The target was a leucine-rich repeat protein from Leishmaniinae: MDPDQNISYEALLLRYVELQDAARDLISANPKHSLNVHDTYLRLCQTYGYPLNNHYTEYLTRYAKVQAAIATGSQQGMLNTVRRLDFLSTYVGKFMWIPIFVTLSDCVLLHSLSLSCQQLDSDLVLLLTQSLSPLVQLASLDVSGNPIGCIGVQALIRLVQSSPTLTQCNIYGAASIVPLTRRLDAVLARNREHTSPSAVASH

The starting design was a 68-residue minibinder: DDDDDADDAALEDLARRARASGDFAATSYDLSYLLFLRPVRRFLKRRGSPFYPRVKRIFRRRLRRALQ

Backbone model:
């Protein structure tokens, strides 16, 4: 039996909080923005015994190069290499998402994230939305093909409400209900209105 | 019980001051983190979870750091 399949939500939540706290300590130790998100991920995985996800590690390697380029003022051609992250065709165990989610909060250049068909349940989506809340440039989120349920969709609605740049959120296959889907569509539409001048004076 | 109420009041005061001042990446990160930890702490307490004391300790440590 896969040990990750037996994790209670409470145990998953404690680990998320512990890793967040550890990541915050690393940020506090590096106040001049020299914090390398790649190094943070490596240290968390080493300390807590997680295998590294190769696809995410490759992304963070590019992210670290972009961070270095920004420090030297030569970032223009490299920024596009870290705007998108797609976990298509990869498998990540439920517990192994924790260090990925925690460090995603520091990937502030991210514009588009796809976690399609990653076996995300409502528990993981609650943690995901907490991790994405600081990403002020995030515009597109794809969680399609995941059984996230009504609780997961409600968490996404709250994320969209607090994230004015987030204008696309794909939940196809969410195992939810139509009223929640309509609410999500409405909050996404409101964000789109903020990016378009639409004020025509009327009486 | 009373500890949690006092801690929650301190967090609300911190949030009010942060809203008024418009300050800062480090302060904003700690505030966002604390605002997440509060419902987590409450949930674990309500459930009688053995993990409640550990989360409470993390919450209080971060709250005190943010209030300094």
């Amino acid at each position: 039996m896969d040990p990750d399949q037996n994790i209670s939500y409470e145990a998953l939540l404690l680990r998320y909080v512990e890793l967040q706290d550890a990541a915050r300590d690393l940020i506090s130790a590096n106040p001049k923005h020299s914090l390398n998100v790649h190094d943070t991920y490596l240290r968390l995985c080493q300390t807590y015994g997680y295998p590294l996800n190769n696809h995410y590690t490759e992304y963070l390697t590019r992210y670290a190069k972009v961070q270095a380029a920004i420090a030297t003022g030569s970032q223009q051609g490299m920024l596009n290499t870290v705007r998108r992250l797609d976990f298509l065709s990869t498998y990540v165990g439920k517990f192994m998402w924790i260090p990925i989610f925690v460090t995603l909060s520091d990937c502030v250049l991210l514009h588009s994230l796809s976690l399609s068909c990653q076996q995300l349940d409502s528990d993981l989506v609650l943690l995901l939305t907490q991790s994405l809340s600081p990403l002020v440039q995030l515009a597109s989120l794809d969680v399609s093909g995941n059984p996230i349920g009504c609780i997961g969709v409600q968490a996404l609605i709250r994320l969209v409400q607090s994230s004015p740049t987030l204008t696309q959120c794909n939940i196809y296959g969410a195992a939810s209900i139509v009223p929640l889907t309509r609410r999500l569509d409405a909050v996404l539409a409101r964000n789109r209105e903020h990016t378009s001048p639409s004020a025509v004076a009327s009486h | 019980d009373d500890d949690d109420d006092a801690d929650d009041a301190a967090l609300e005061d911190l949030a009010r001051r942060a809203r008024a001042s418009g300050d800062f990446a480090a302060t904003s990160y700690d505030l966002s983190y604390l605002l997440f930890l509060r419902p987590v702490r409450r949930f674990l307490k309500r459930r009688g979870s053995p993990f409640y004391p550990r989360v409470k300790r993390i919450f209080r440590r971060r709250l005190r750091r943010a209030l300094q």

The site lay mainly along one target helix, where Tyr9, Leu13, Leu14, Tyr16 and Val17 formed a hydrophobic strip bordered by acidic Glu10, Glu18, Asp21 and Asp25 and basic Arg24. The binder met it with largely hydrophobic side chains from helix 2 and an arginine-rich face of helix 3. All structures and outcomes here were computed, not measured in an assay.

For the variant with binder tyrosine 29 to serine, serine 32 to arginine and tyrosine 33 to tryptophan, predicted binding was better. Along helix 2, Ser29 gave up most of the tyrosine's packing against target Arg24, while Arg32 reached target Pro134. Trp33 lost a backbone hydrogen bond to target Asp21 but covered Val17 and Gln20, perhaps burying more nonpolar surface. All three substitutions were carried forward as the running best.

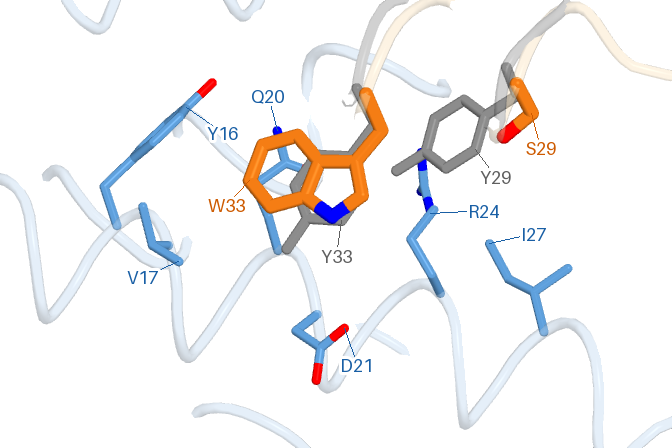
Tyrosine 33 to tryptophan and tyrosine 29 to serine near target Val17, Gln20 and Arg24, with old side chains gray, new ones orange and target residues blue. Dashes in these pictures mark polar contacts in a single prediction; a bond that most other predictions lack is treated as absent in the text.

In brief, the prediction for arginine 32 to tryptophan, leucine 44 to arginine and isoleucine 58 to histidine was far worse. The variant could not be placed reliably, so its contacts were unknown. Binder Ile58 had rested on target Val17 and Asp21, and Leu44 on Glu10, so more polar replacements may have disrupted packing on both binder helices.

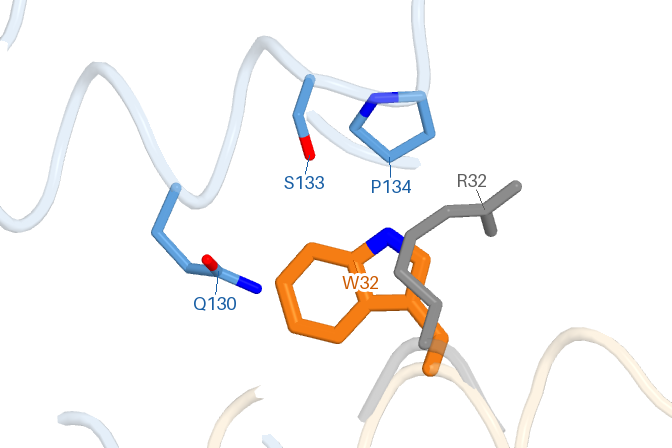
Arginine 32 to tryptophan, overlaid on the earlier pose, near target Gln130, Ser133 and Pro134.

Modelling suggested that arginine 32 to threonine, valine 40 to threonine and phenylalanine 43 to lysine greatly loosened binding. No dependable complex emerged. Binder Val40 and Phe43 had both covered target Leu13, where a hydroxyl or a charge would probably be costly to bury.

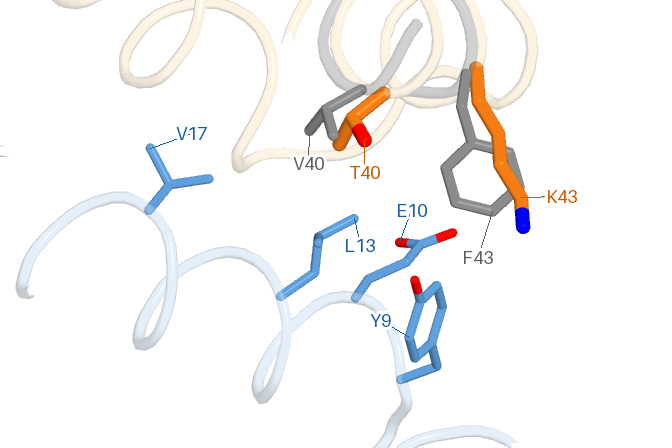
Phenylalanine 43 to lysine and valine 40 to threonine, overlaid on the earlier pose, near target Tyr9 and Leu13.

With tryptophan 33 to tyrosine, phenylalanine 36 to tyrosine and arginine 61 to leucine, the design was predicted to bind worse. Binder Tyr33 traded target Val17 for Arg24, and Tyr36 added contact with Gln20. Leu61 could not keep the arginine's salt bridges to target Asp21 and Asp25, a loss that may have outweighed the new packing.

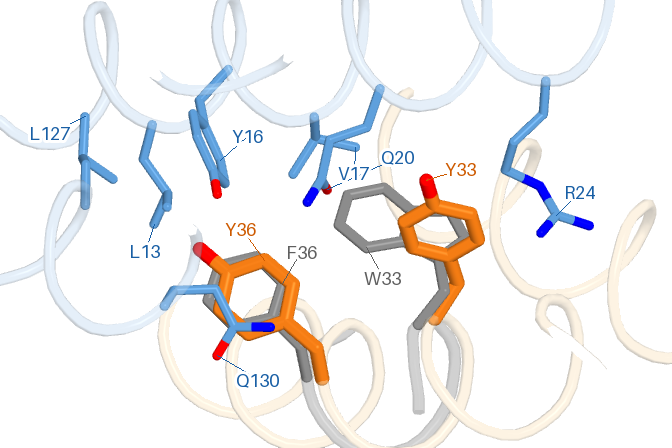
Phenylalanine 36 to tyrosine and tryptophan 33 to tyrosine near target Tyr16, Gln20 and Arg24.

In a word, the computed outcome of valine 40 to alanine with phenylalanine 51 to tyrosine was better. Both positions kept their target partners, Leu13 for Ala40 and Glu10, Ala11 and Leu14 for Tyr51. The smaller alanine may have let helix 2 settle closer, since binder Phe36 and Leu44 now reached target Leu13, and Trp33 reached Arg24. This variant became the running best.

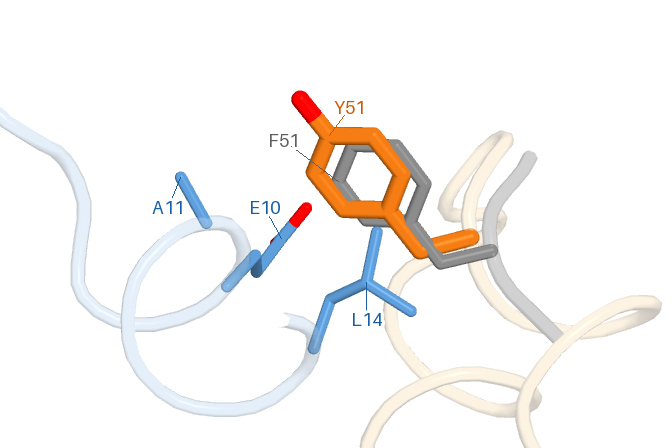
Phenylalanine 51 to tyrosine near target Glu10, Ala11 and Leu14.

The modelled complex indicated that serine 29 to glutamine with phenylalanine 43 to isoleucine weakened binding sharply. Binder Gln29 lost the hydrogen bond that serine now made to target Arg24, and Trp33 also parted from that residue. Ile43 lost contact with target Tyr9, presumably for want of the ring's reach.

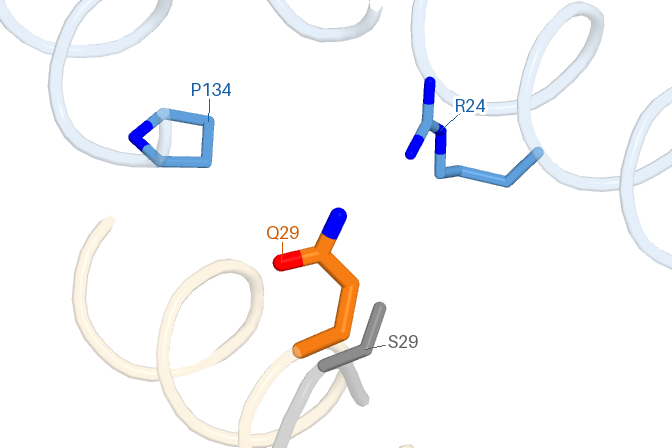
Serine 29 to glutamine near target Arg24 and Pro134.

For arginine 54 to glutamate with arginine 62 to tyrosine, predicted binding was about the same. Binder Glu54 still lay against target Leu14 but faced Glu18 with a like charge instead of a salt bridge. Tyr62 gave up the bridges to target Asp21 and Asp25, yet hydrogen-bonded to Asp21 and packed against it and Arg24. The contacts did not fully explain why the lost charge pairs cost so little. Neither substitution was kept.

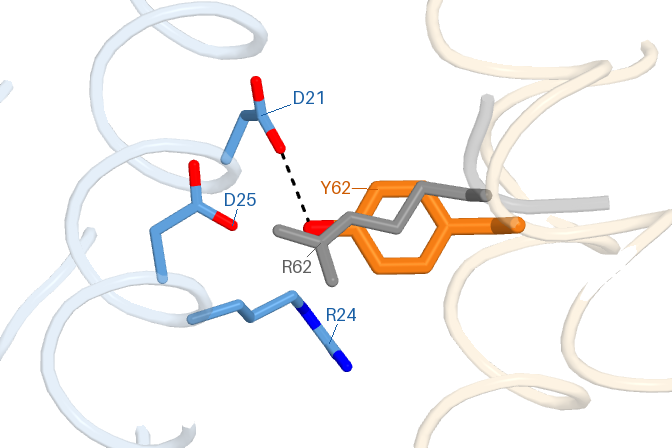
Arginine 62 to tyrosine near target Asp21, Arg24 and Asp25.

Put briefly, tryptophan 33 to serine, phenylalanine 43 to tryptophan and arginine 62 to leucine gave a much worse prediction. Binder Ser33 hydrogen-bonded to target Arg24 but lacked the indole's broad packing across Tyr16, Gln20 and Arg24. Leu62 only grazed the target where arginine had formed salt bridges. New contacts from binder Trp43 and Arg65 apparently could not compensate.

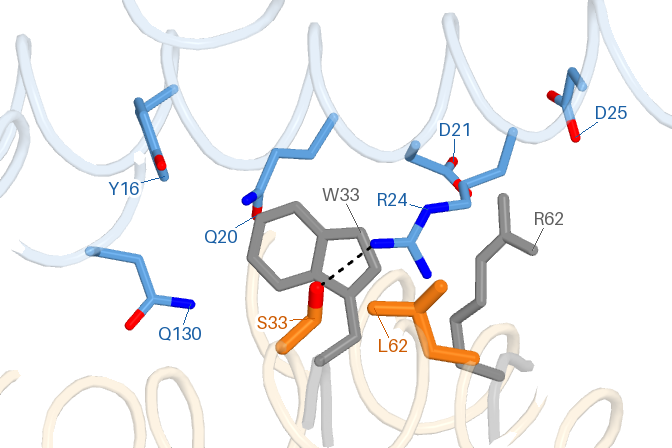
Tryptophan 33 to serine and arginine 62 to leucine near target Tyr16, Gln20, Asp21 and Arg24.

Modelling suggested that serine 29 to glutamate, isoleucine 58 to asparagine and arginine 62 to methionine made binding far looser. The binder's placement was uncertain, so no pairing of Glu29 with target Arg24 could be assumed. Helix 3 plausibly suffered from losing both a hydrophobic partner for target Val17 and a positive charge beside the aspartates.

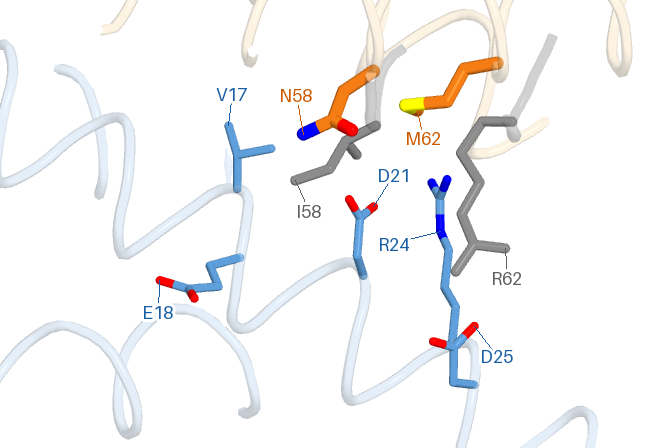
Arginine 62 to methionine and isoleucine 58 to asparagine, overlaid on the earlier pose, near target Val17, Asp21 and Asp25.

The variant with tryptophan 33 to threonine, serine 49 to asparagine and arginine 62 to isoleucine was expected to bind far worse. It found no convincing position on the target. Short, branched residues probably could not replace the indole's surface or the arginine's charge, and the fate of the hydrogen bond from binder position 49 to target Glu10 was unknown.

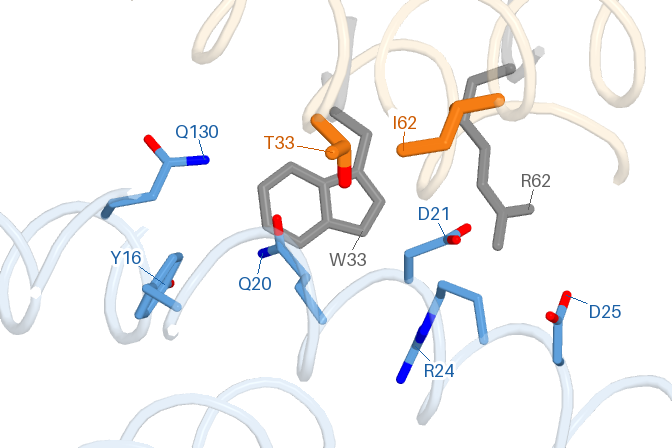
Tryptophan 33 to threonine and arginine 62 to isoleucine, overlaid on the earlier pose, near target Gln20, Asp21 and Arg24.

In short, tyrosine 51 to valine with isoleucine 58 to lysine was computed to be much worse. With no trustworthy pose, only the old contacts offered clues. Valine was probably too small to span target Glu10, Ala11 and Leu14, while lysine, despite the nearby acids, would have brought charge against Val17.

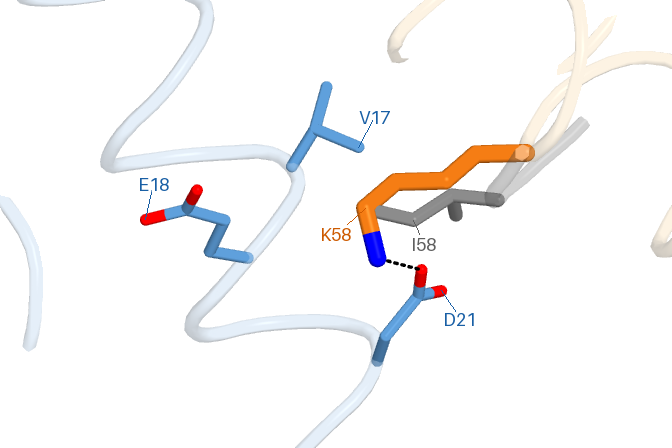
Isoleucine 58 to lysine, overlaid on the earlier pose, near target Val17, Glu18 and Asp21.

The modelled complex suggested that threonine 27 to serine, arginine 32 to serine and tryptophan 33 to tyrosine loosened binding. Binder loop position 27 made no lasting contact either way. Ser32 fell short of target Pro134, and Tyr33, although hydrogen-bonded to the Val17 backbone, kept only Gln20 as a packing partner. These reversions supported the value of Arg32 and Trp33 without separating them.

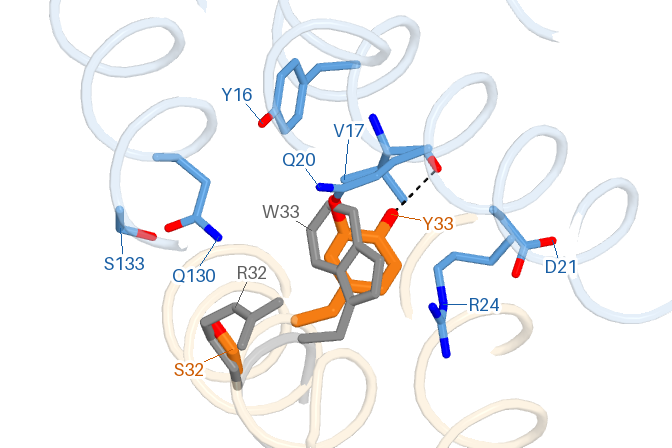
Tryptophan 33 to tyrosine and arginine 32 to serine near target Val17, Gln20 and Gln130.

For serine 49 to proline with arginine 62 to lysine, predicted binding was worse. Proline removed the binder loop's hydrogen bond to target Glu10. Lys62 kept a salt bridge to target Asp21 but not Asp25, perhaps because an amine spans neighbouring acids less readily than a guanidinium group. Binder Trp33 also lost contact with target Arg24.

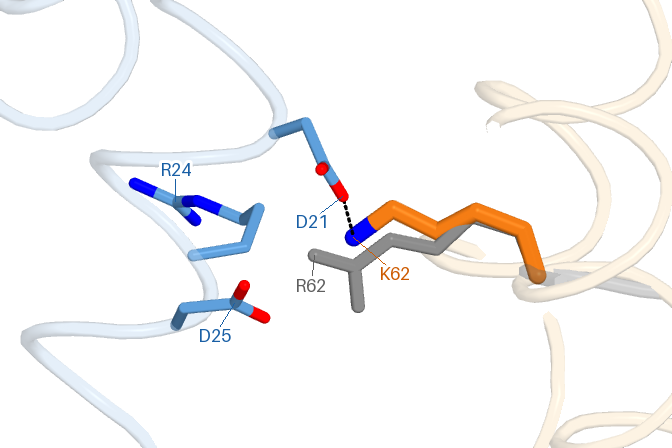
Arginine 62 to lysine near target Asp21, Arg24 and Asp25.

The computed verdict on tyrosine 51 to leucine, arginine 54 to serine and arginine 62 to valine was far worse. No reliable arrangement was found. Binder Tyr51 and Arg54 had both covered target Leu14, and Arg62 had paired with the aspartates, so shrinking all three probably stripped helix 3 of much of its contact surface.

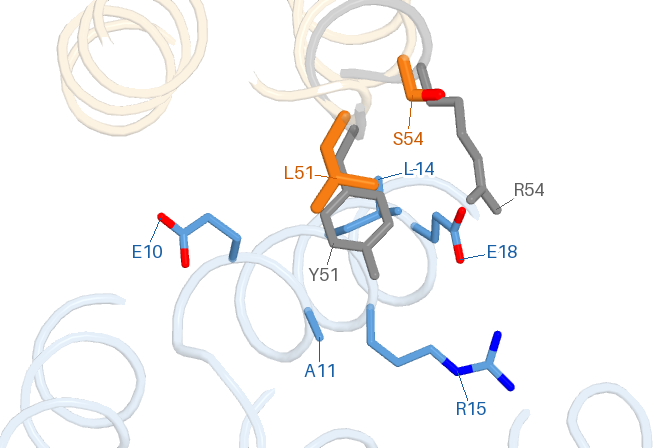
Tyrosine 51 to leucine and arginine 54 to serine, overlaid on the earlier pose, near target Glu10, Leu14 and Glu18.

Modelling indicated that arginine 47 to tyrosine with arginine 61 to methionine greatly weakened binding. Binder Arg47 had formed a salt bridge with target Glu10, and Arg61 with Asp21 and Asp25. The neutral replacements kept none of these, and binder Ser49 lost its hydrogen bond too, suggesting that polar anchoring had weakened at both ends of the site.

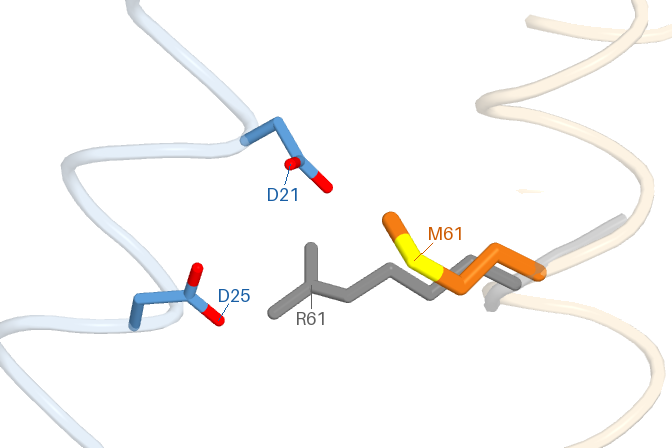
Arginine 61 to methionine near target Asp21 and Asp25.

With alanine 26 to valine, aspartate 30 to glutamate and leucine 35 to phenylalanine, the design was predicted to bind better. Binder Glu30, one methylene longer than aspartate, formed a new salt bridge from helix 2 to target Arg24. This was the likeliest cause, since Val26 and Phe35 made no persistent target contact, although they may have acted through the fold. All three were kept.

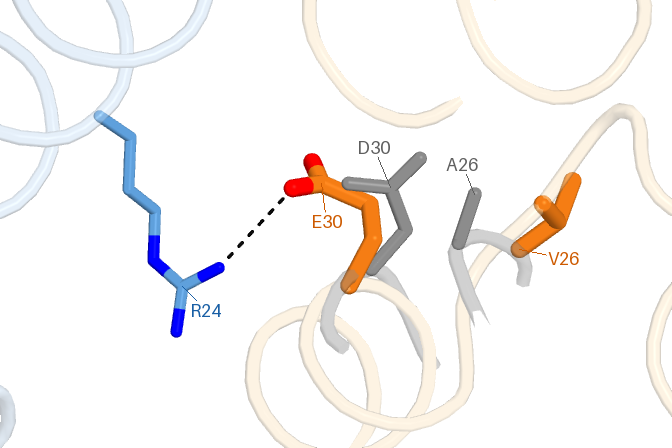
Aspartate 30 to glutamate and alanine 26 to valine, shown with target Arg24.

That variant was the best overall, with a confidently modelled interface and far better predicted binding than the start: DDDDDADDAALEDLARRARASGDFAVTSSELRWLFFLRPARRFLKRRGSPYYPRVKRIFRRRLRRALQ

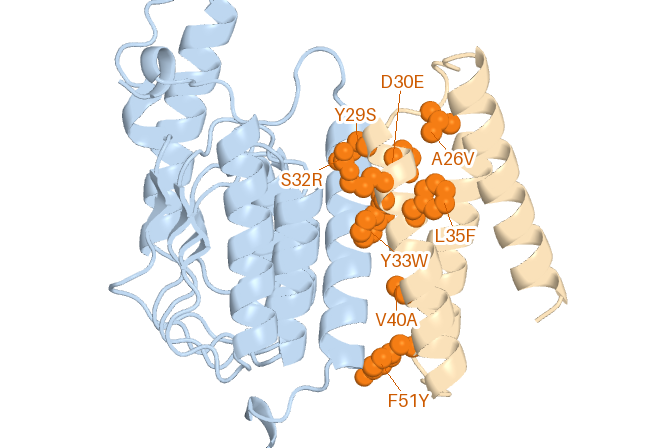
The final complex, with the target pale blue, the binder pale orange and side chains that differ from the start as orange spheres.

The predictions favored a binder that covered the target's hydrophobic strip and matched the charges around it, although no substitution was tested alone. On binder helix 2, this meant large aromatic rings at Trp33, Phe36 and Phe43, with aliphatic Leu37 and Leu44 around a small Ala40. On helix 3, it meant an aromatic residue at position 51 and hydrophobic Ile58. At the edges, binder Ser29 and Glu30 suited target Arg24, Arg32 reached Pro134, and Arg47 and Ser49 held Glu10, while binder Arg61, Arg62 and Arg65 faced the target's aspartates.

The predictions disfavored variants that shrank binder positions 33 or 51, removed the ring at 43, made 58 polar, neutralized 61 or put an aliphatic residue at 62. Not every salt bridge appeared essential, since Glu54 and Tyr62 were tolerated together, in a variant that preserved packing at both positions and a hydrogen bond to target Asp21.